Substitutions in a nanobody designed against an antibiotic biosynthesis monooxygenase

The target is an antibiotic biosynthesis monooxygenase from Enterobacterales, or possibly one domain of it. The site spans helices, strands and a loop near the C-terminus.

Target sequence: MALWQATFIFEKREYDDEFYALNKQIEQATLQSTGYLGMDSFRSADGKRLINNYYWSEREGMDASINDAHHLQAKQKSTQWIAGYQVIIAQIESTHNHQLEHPLQSFSHR

Starting nanobody (VHH) sequence: QVQLVEYGGGSVQAGGYLRLSCVASGSISTFNSMGWYRQAPGKERELVASIYINGGTNYADSVKGRFTISRDNAKNTVYLQMNSLKPEDTAVYYCAALEPGIEPERYWGQGTQVTVSS

All structures and changes in binding are computational predictions, and none is confirmed by measurement. Numbering is sequential along each chain and follows no antibody scheme. Each trial modifies the reference, the best design so far.

Trial 1. With T30S and N58Y, predicted binding is looser than for the starting reference. In CDR2, Asn58 hydrogen-bonds to target Asn97 and the Leu100 backbone, whereas tyrosine bonds to the target's Gln99 backbone and lies along the same loop. In CDR1, Ser30 loses most of threonine's contact with target Leu31. Neither substitution can be blamed separately.

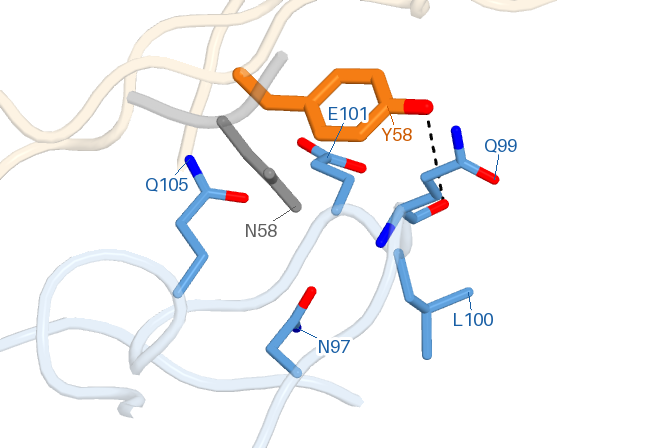
N58Y (old side chain gray, new orange) is shown with target Asn97, Gln99, Leu100, Glu101 and Gln105 (blue). Throughout, dashed lines are the polar contacts of just the one model drawn; some don't hold up in repeat predictions, and the text doesn't count them.

Trial 2. Once T30S and T57V are introduced, the modelled interaction weakens. Ser30 again only grazes target Leu31, and CDR2 position 57 stays at the edge of target Gln105 and Ser106. Binder Tyr52 and Asn54 lose hydrogen bonds to the target backbone at Met39 and Leu37, which may contribute.

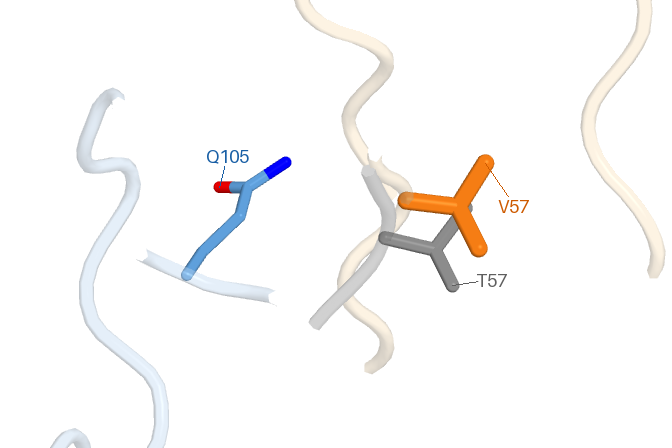
T57V is shown with target Gln105.

Trial 3. Were the binder to take on P104V, the expected result would be a large loss of binding. Pro104 in CDR3 rests against the target strand bearing Met39 and Ser41. Its ring may help shape the loop in this background, but the variant cannot be placed reliably, so no new contacts explain the loss.

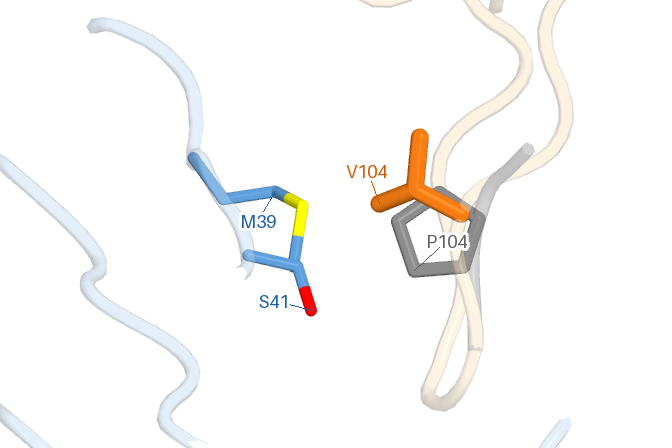
P104V is shown with target Met39 and Ser41.

Trial 4. The predicted effect of N58Y with L98Q on affinity is beneficial. Tyr58 trades asparagine's hydrogen bonds for bonding to target Gln99 and covers Gln99, Leu100 and Glu101, plausibly because a broad ring suits this loop. In CDR3, Leu98 grazes target Met39, while Gln98 has no lasting contact. Target Glu101 exchanges hydrogen bonds with binder Ser33 and Tyr37 for bonding to Ser50. Given trial 1, the outcome with Tyr58 depends on what accompanies it. Both substitutions enter the reference.

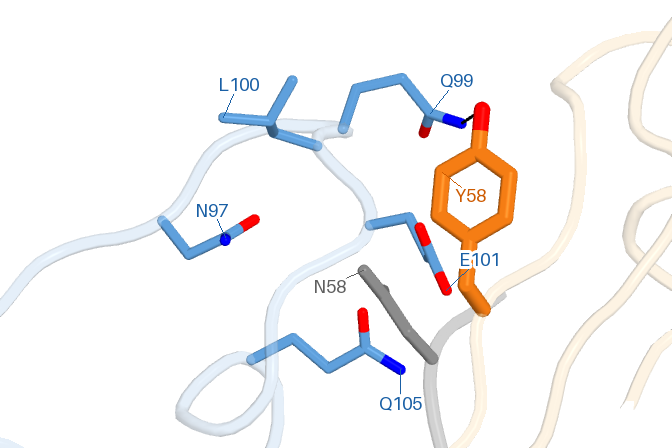
N58Y is shown with target Asn97, Gln99, Leu100, Glu101 and Gln105.

Trial 5. The P104V variant of the new reference is predicted to bind less tightly. Valine keeps proline's contacts with target Met39 and Ser41, but the backbone of binder Thr57 loses its hydrogen bond to target Gln105. The local contacts do not explain the decline.

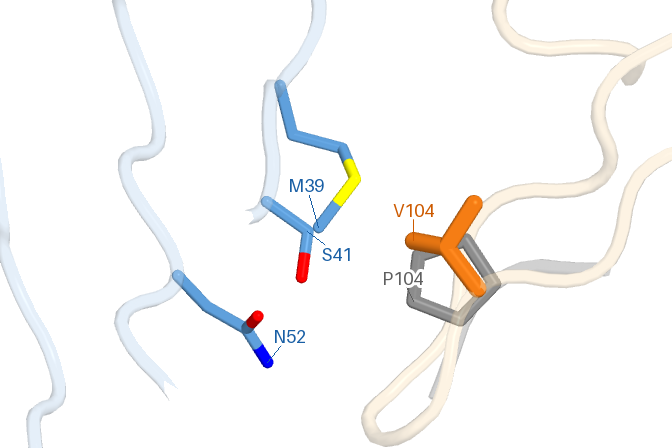
P104V is shown with target Met39, Ser41 and Asn52.

Trial 6. Binding is computed for N54I with Y58L, and the result is a large loss. Ile54 in CDR2 still touches target Leu37, but its hydrocarbon side chain cannot reproduce asparagine's hydrogen bonds to the backbone of target Leu37 and Pro103. Leu58 stays against the target loop, yet binder positions 58, 59 and 64 all stop bonding to target Gln99. Either set of lost polar contacts could be responsible.

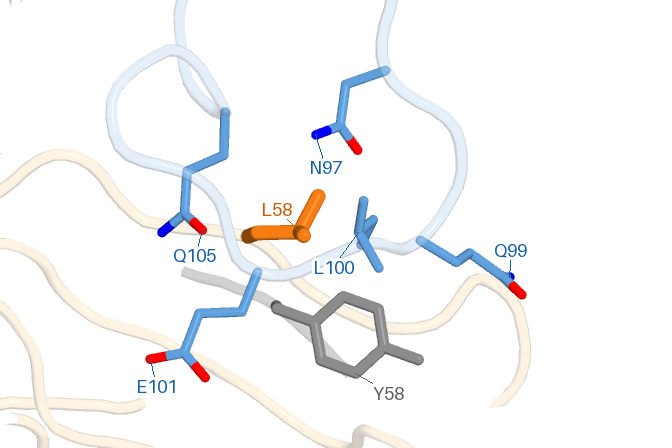
Y58L is shown with target Asn97, Gln99, Leu100, Glu101 and Gln105.

Trial 7. With T57S, predicted binding is indistinguishable from the reference. Both residues hydrogen-bond to target Gln105 through their backbone, so threonine's methyl group appears dispensable. The reference keeps Thr57.

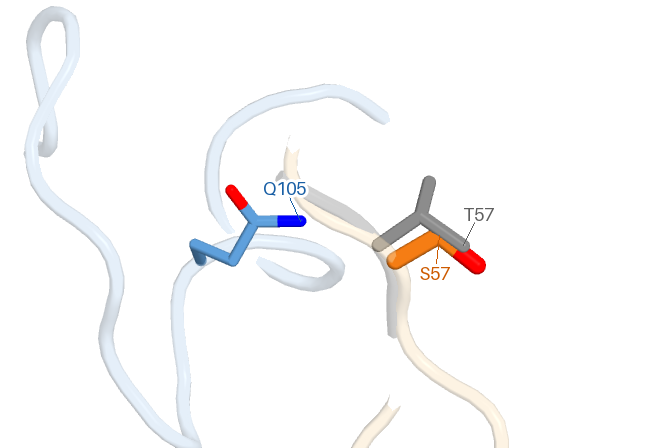
T57S is shown with target Gln105.

Trial 8. Once S33T, S50A, Y58D and G101S are introduced, the modelled interaction weakens greatly. No reliable arrangement of the complex emerges, so only the old contacts offer clues. Ala50 lacks the hydroxyl that bonds to target Glu101, and Asp58 replaces a ring with a negative charge near that same acid. Thr33 adds bulk beside it, while Ser101 adds a side chain where the binder's glycine skims target Glu27, Met39, Asn52 and Tyr54. Any of these could contribute.

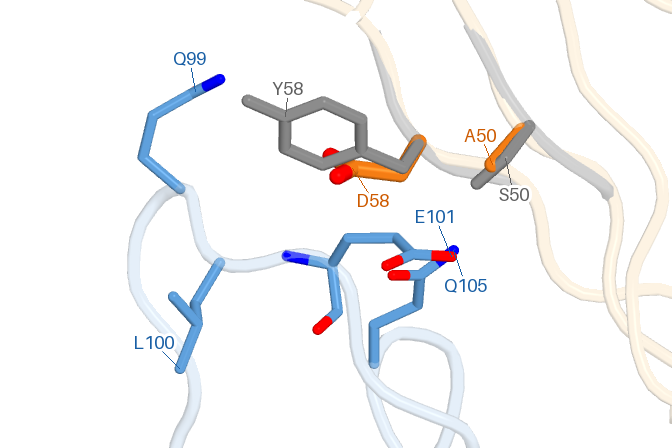
Y58D and S50A, laid onto the earlier design's pose, are shown with target Gln99, Leu100, Glu101 and Gln105.

Trial 9. Were the binder to take on E99L, the expected result would be improved binding. Glu99 in CDR3 has no stable partner, whereas leucine settles against Glu27 on a target helix. Replacing an unpaired acid near another acid probably eases repulsion while adding contact. Binder Asn32 and Ile53 now engage target Tyr36, and Pro100 reaches target Thr30, although CDR3 loses packing against target Asn23 and Leu50. Leu99 enters the reference.

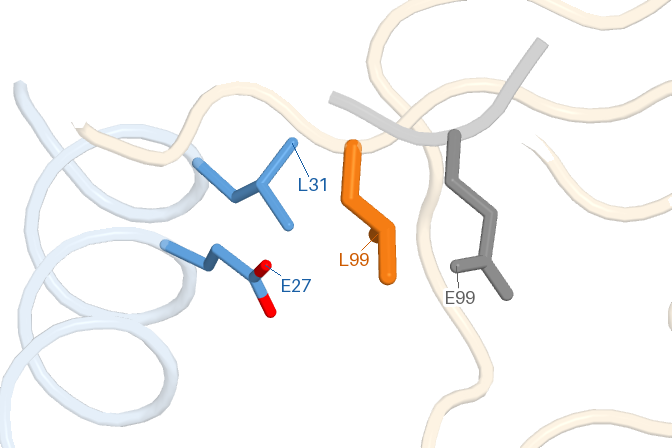
E99L is shown with target Glu27 and Leu31.

Trial 10. The predicted effect of T30S, T57V, P104V and E105K together is beneficial. Glu105 in CDR3 forms a salt bridge with target Lys24 but lies close to the like-charged Glu27. Lysine gives up both interactions and only brushes target Tyr20 and Glu27. Ser30 remains peripheral, Val57 loses the backbone bond to target Gln105, and Val104 retains target Met39 but not Ser41. Binder Ile102 gains target Phe8, while Glu103 loses bonds to target Tyr15 and Arg43. The other three substitutions previously appear in losing variants, making charge relief by E105K a plausible but unisolated cause. All four are carried forward.

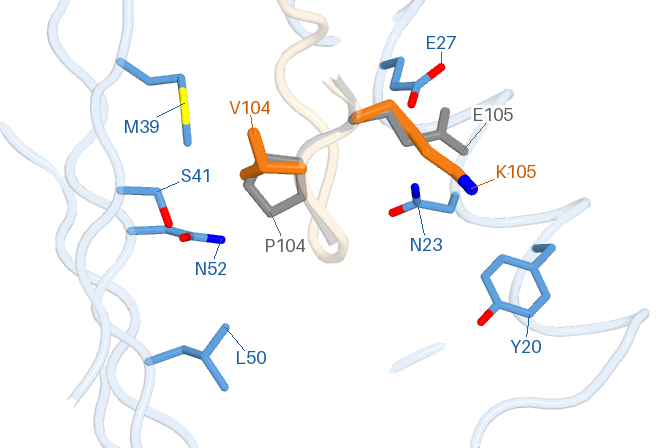
P104V and E105K are shown with target residues including Tyr20, Glu27, Met39 and Ser41.

Trial 11. The variant with S30R, F31L, S50P and I102F is predicted to bind far less tightly. Pro50 cannot supply serine's hydrogen bond to target Glu101. Phe102 keeps target Phe19 and Ile26 but loses Phe8 and Phe10, suggesting that a flat ring fits this hydrophobic pocket less well than branched isoleucine. Hydrogen bonds to target Gln99 are also lost. Arg30 gains a bond to the target's Leu31 backbone, and binder position 31 stays marginal. The individual effects remain unresolved.

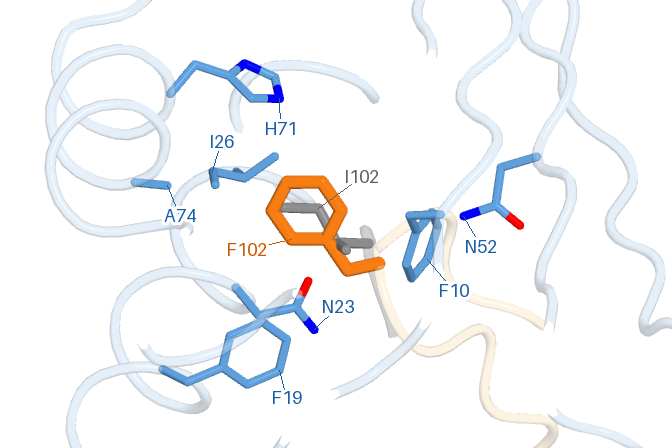
I102F is shown with target residues including Phe10, Phe19, Asn23, Ile26 and Asn52.

Trial 12. Binding is computed for Y52R, I53L, N54I and G101N, and the result is a large loss. Tyr52 lies across target Glu101, His102 and Pro103, whereas arginine forms salt bridges with target Asp40 and Glu101. Position 53 moves from target Tyr36 to Leu31, and Ile54 again forfeits asparagine's bonds to the target backbone. Asn101 adds hydrogen bonds, including to target Asn23 and Glu27. However, the binder shifts, separating its Ser50 from target Glu101, so the new contacts apparently do not repay those displaced.

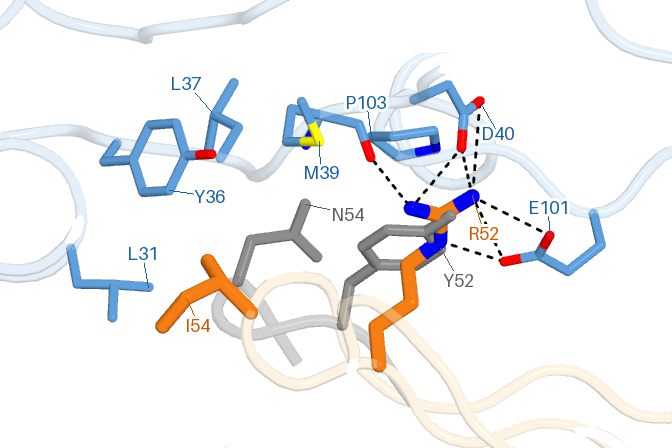
Y52R and N54I are shown with target residues including Leu37, Met39, Asp40, Glu101 and Pro103.

Trial 13. With P100Y, predicted binding is much looser. Tyrosine keeps the CDR3 proline's contacts with target Glu27, Thr30, Leu31 and Met39, and adds Tyr36 and Tyr54. Yet binder Asn32 loses its bond to target Tyr36, and the hydrogen bonds around target Glu101 rearrange. Proline's compact, rigid ring may matter more than additional contact.

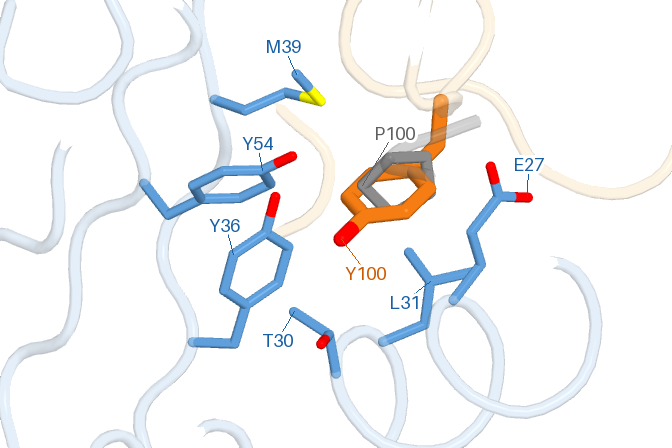
P100Y is shown with target Glu27, Thr30, Leu31, Tyr36, Met39 and Tyr54.

Trial 14. Once S30G and G56I are introduced, the modelled interaction weakens. Position 30 still only skirts target Leu31. In CDR2, Ile56 reaches target Ser106 and Phe107, where glycine makes little contact, but binder Tyr58 loses its hydrogen bond to target Gln99. Moving glycines into and out of loops may alter their shape, though the contacts do not establish this.

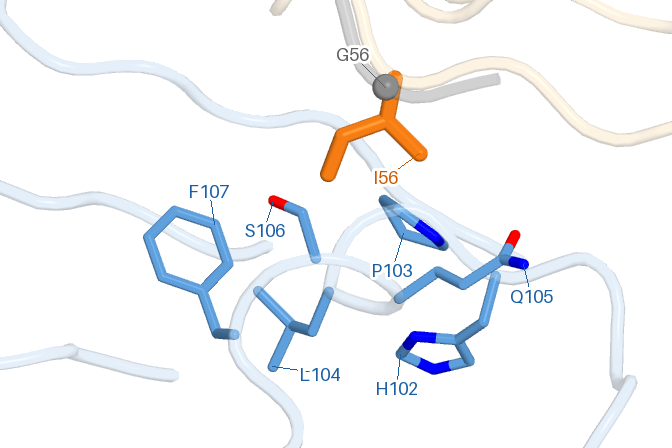
G56I is shown with target residues His102 through Phe107.

Trial 15. Were the binder to take on L99G, the expected result would be a loss of binding. Glycine cannot maintain leucine's packing against target Glu27. Neighbouring Pro100 loses target Met39, although it gains a backbone bond to target Tyr54. With trial 9, this suggests that leucine contributes through its side chain, beyond simply removing a charge.

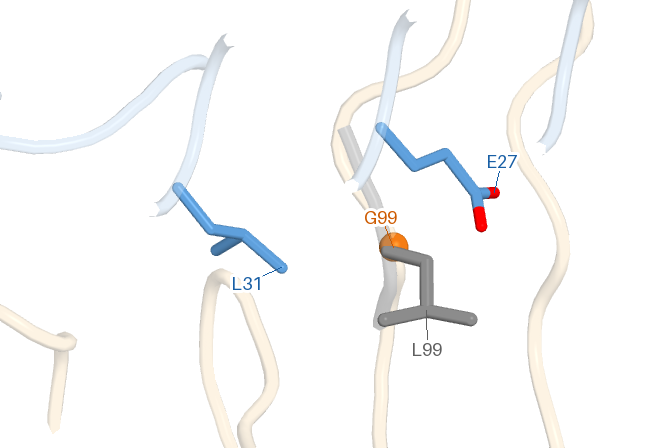
L99G is shown with target Glu27 and Leu31.

Trial 16. The predicted effect of N32H on affinity is strongly detrimental. Asn32 in CDR1 sits against target Gly38 and hydrogen-bonds to target Tyr36 and the Met39 backbone. Histidine touches the latter two without bonding to either, and binder Pro100 exchanges target Met39 for Tyr36. The small amide probably provides a geometry that the ring cannot match.

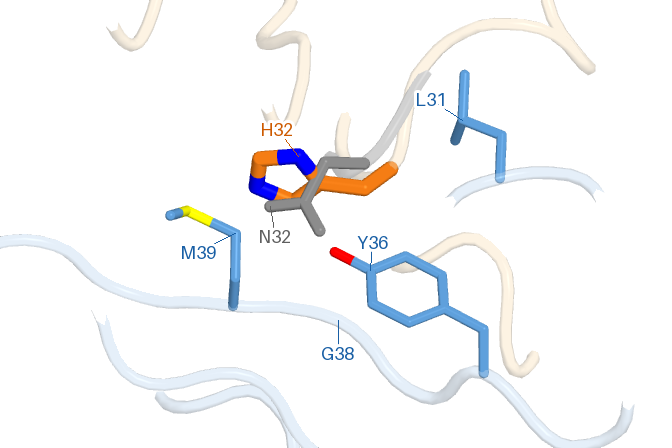
N32H is shown with target Leu31, Tyr36, Gly38 and Met39.

Trial 17. The variant with Y52F and G56S is predicted to bind about as tightly as the reference. Phe52 preserves the ring contacts with target Glu101, His102 and Pro103 but loses the hydrogen bond to Glu101. Ser56 adds bonds to target Ser106 and the Pro103 backbone. These effects may cancel, or both may be small. The reference is unchanged.

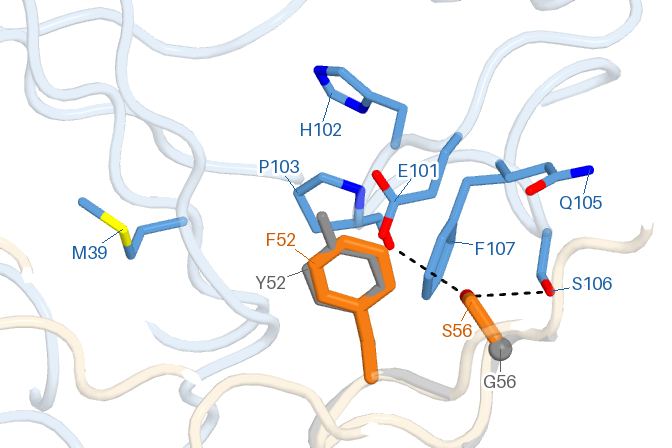
Y52F and G56S are shown with target residues including Glu101, His102, Pro103 and Ser106.

Trial 18. Binding is computed for P100E, and the result is a large loss. Glutamate keeps target Leu31 and bonds to Tyr36, but abandons target Glu27, Thr30 and Met39. Binder Asn32 loses its bond to target Tyr36, as do binder Tyr58 and Tyr59 theirs to target Gln99. As in trial 13, losing proline's shape is a likely cause, perhaps compounded here by a negative charge near target Glu27.

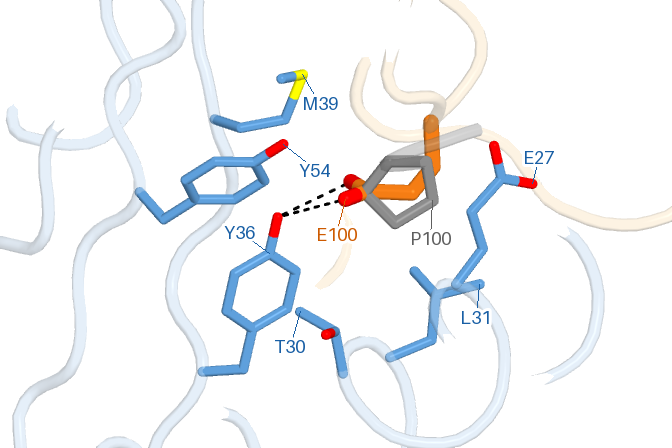
P100E is shown with target Glu27, Thr30, Leu31, Tyr36, Met39 and Tyr54.

The best design is that of trial 10, carrying T30S, T57V, N58Y, L98Q, E99L, P104V and E105K. Its interface is modelled with confidence, and its predicted binding is far better than that of the starting nanobody.

Final sequence: QVQLVEYGGGSVQAGGYLRLSCVASGSISSFNSMGWYRQAPGKERELVASIYINGGVYYADSVKGRFTISRDNAKNTVYLQMNSLKPEDTAVYYCAAQLPGIEVKRYWGQGTQVTVSS

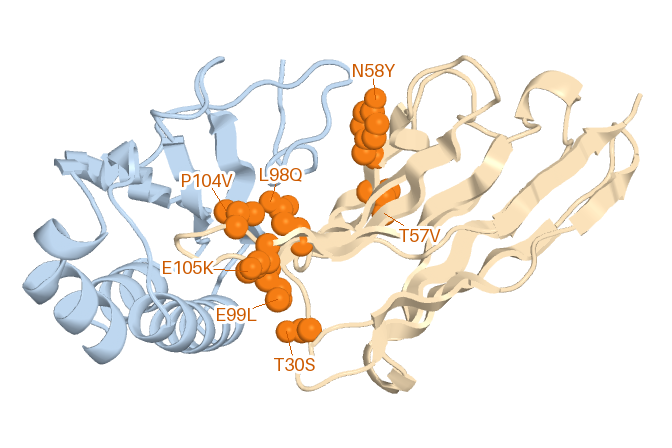
The final complex is shown with the target pale blue, the binder pale orange and side chains that differ from the start as orange spheres.

Against this target, the predictions favor a CDR3 with compact nonpolar side chains: Leu99 against target Glu27, Pro100 between the target's helix and Met39, and Ile102 among target Phe8, Phe10, Phe19 and Ile26. Binder Gly101 and Glu103 add a backbone bond to target Tyr54 and a salt bridge to target Lys12. Small amides at binder positions 32 and 54 suit the target backbone at Met39, Leu37 and Pro103. Along the target loop from Gln99 to Pro103, the favored binder offers a hydroxyl at 50 and aromatic rings at 52 and 58. Single substitutions support Asn32, Leu99 and Pro100, while the other preferences rest on combined changes or contacts alone. The predictions disfavor acids near target Glu27 and possibly Glu101, replacing Pro100, and larger side chains that gain contact at the expense of established hydrogen bonds.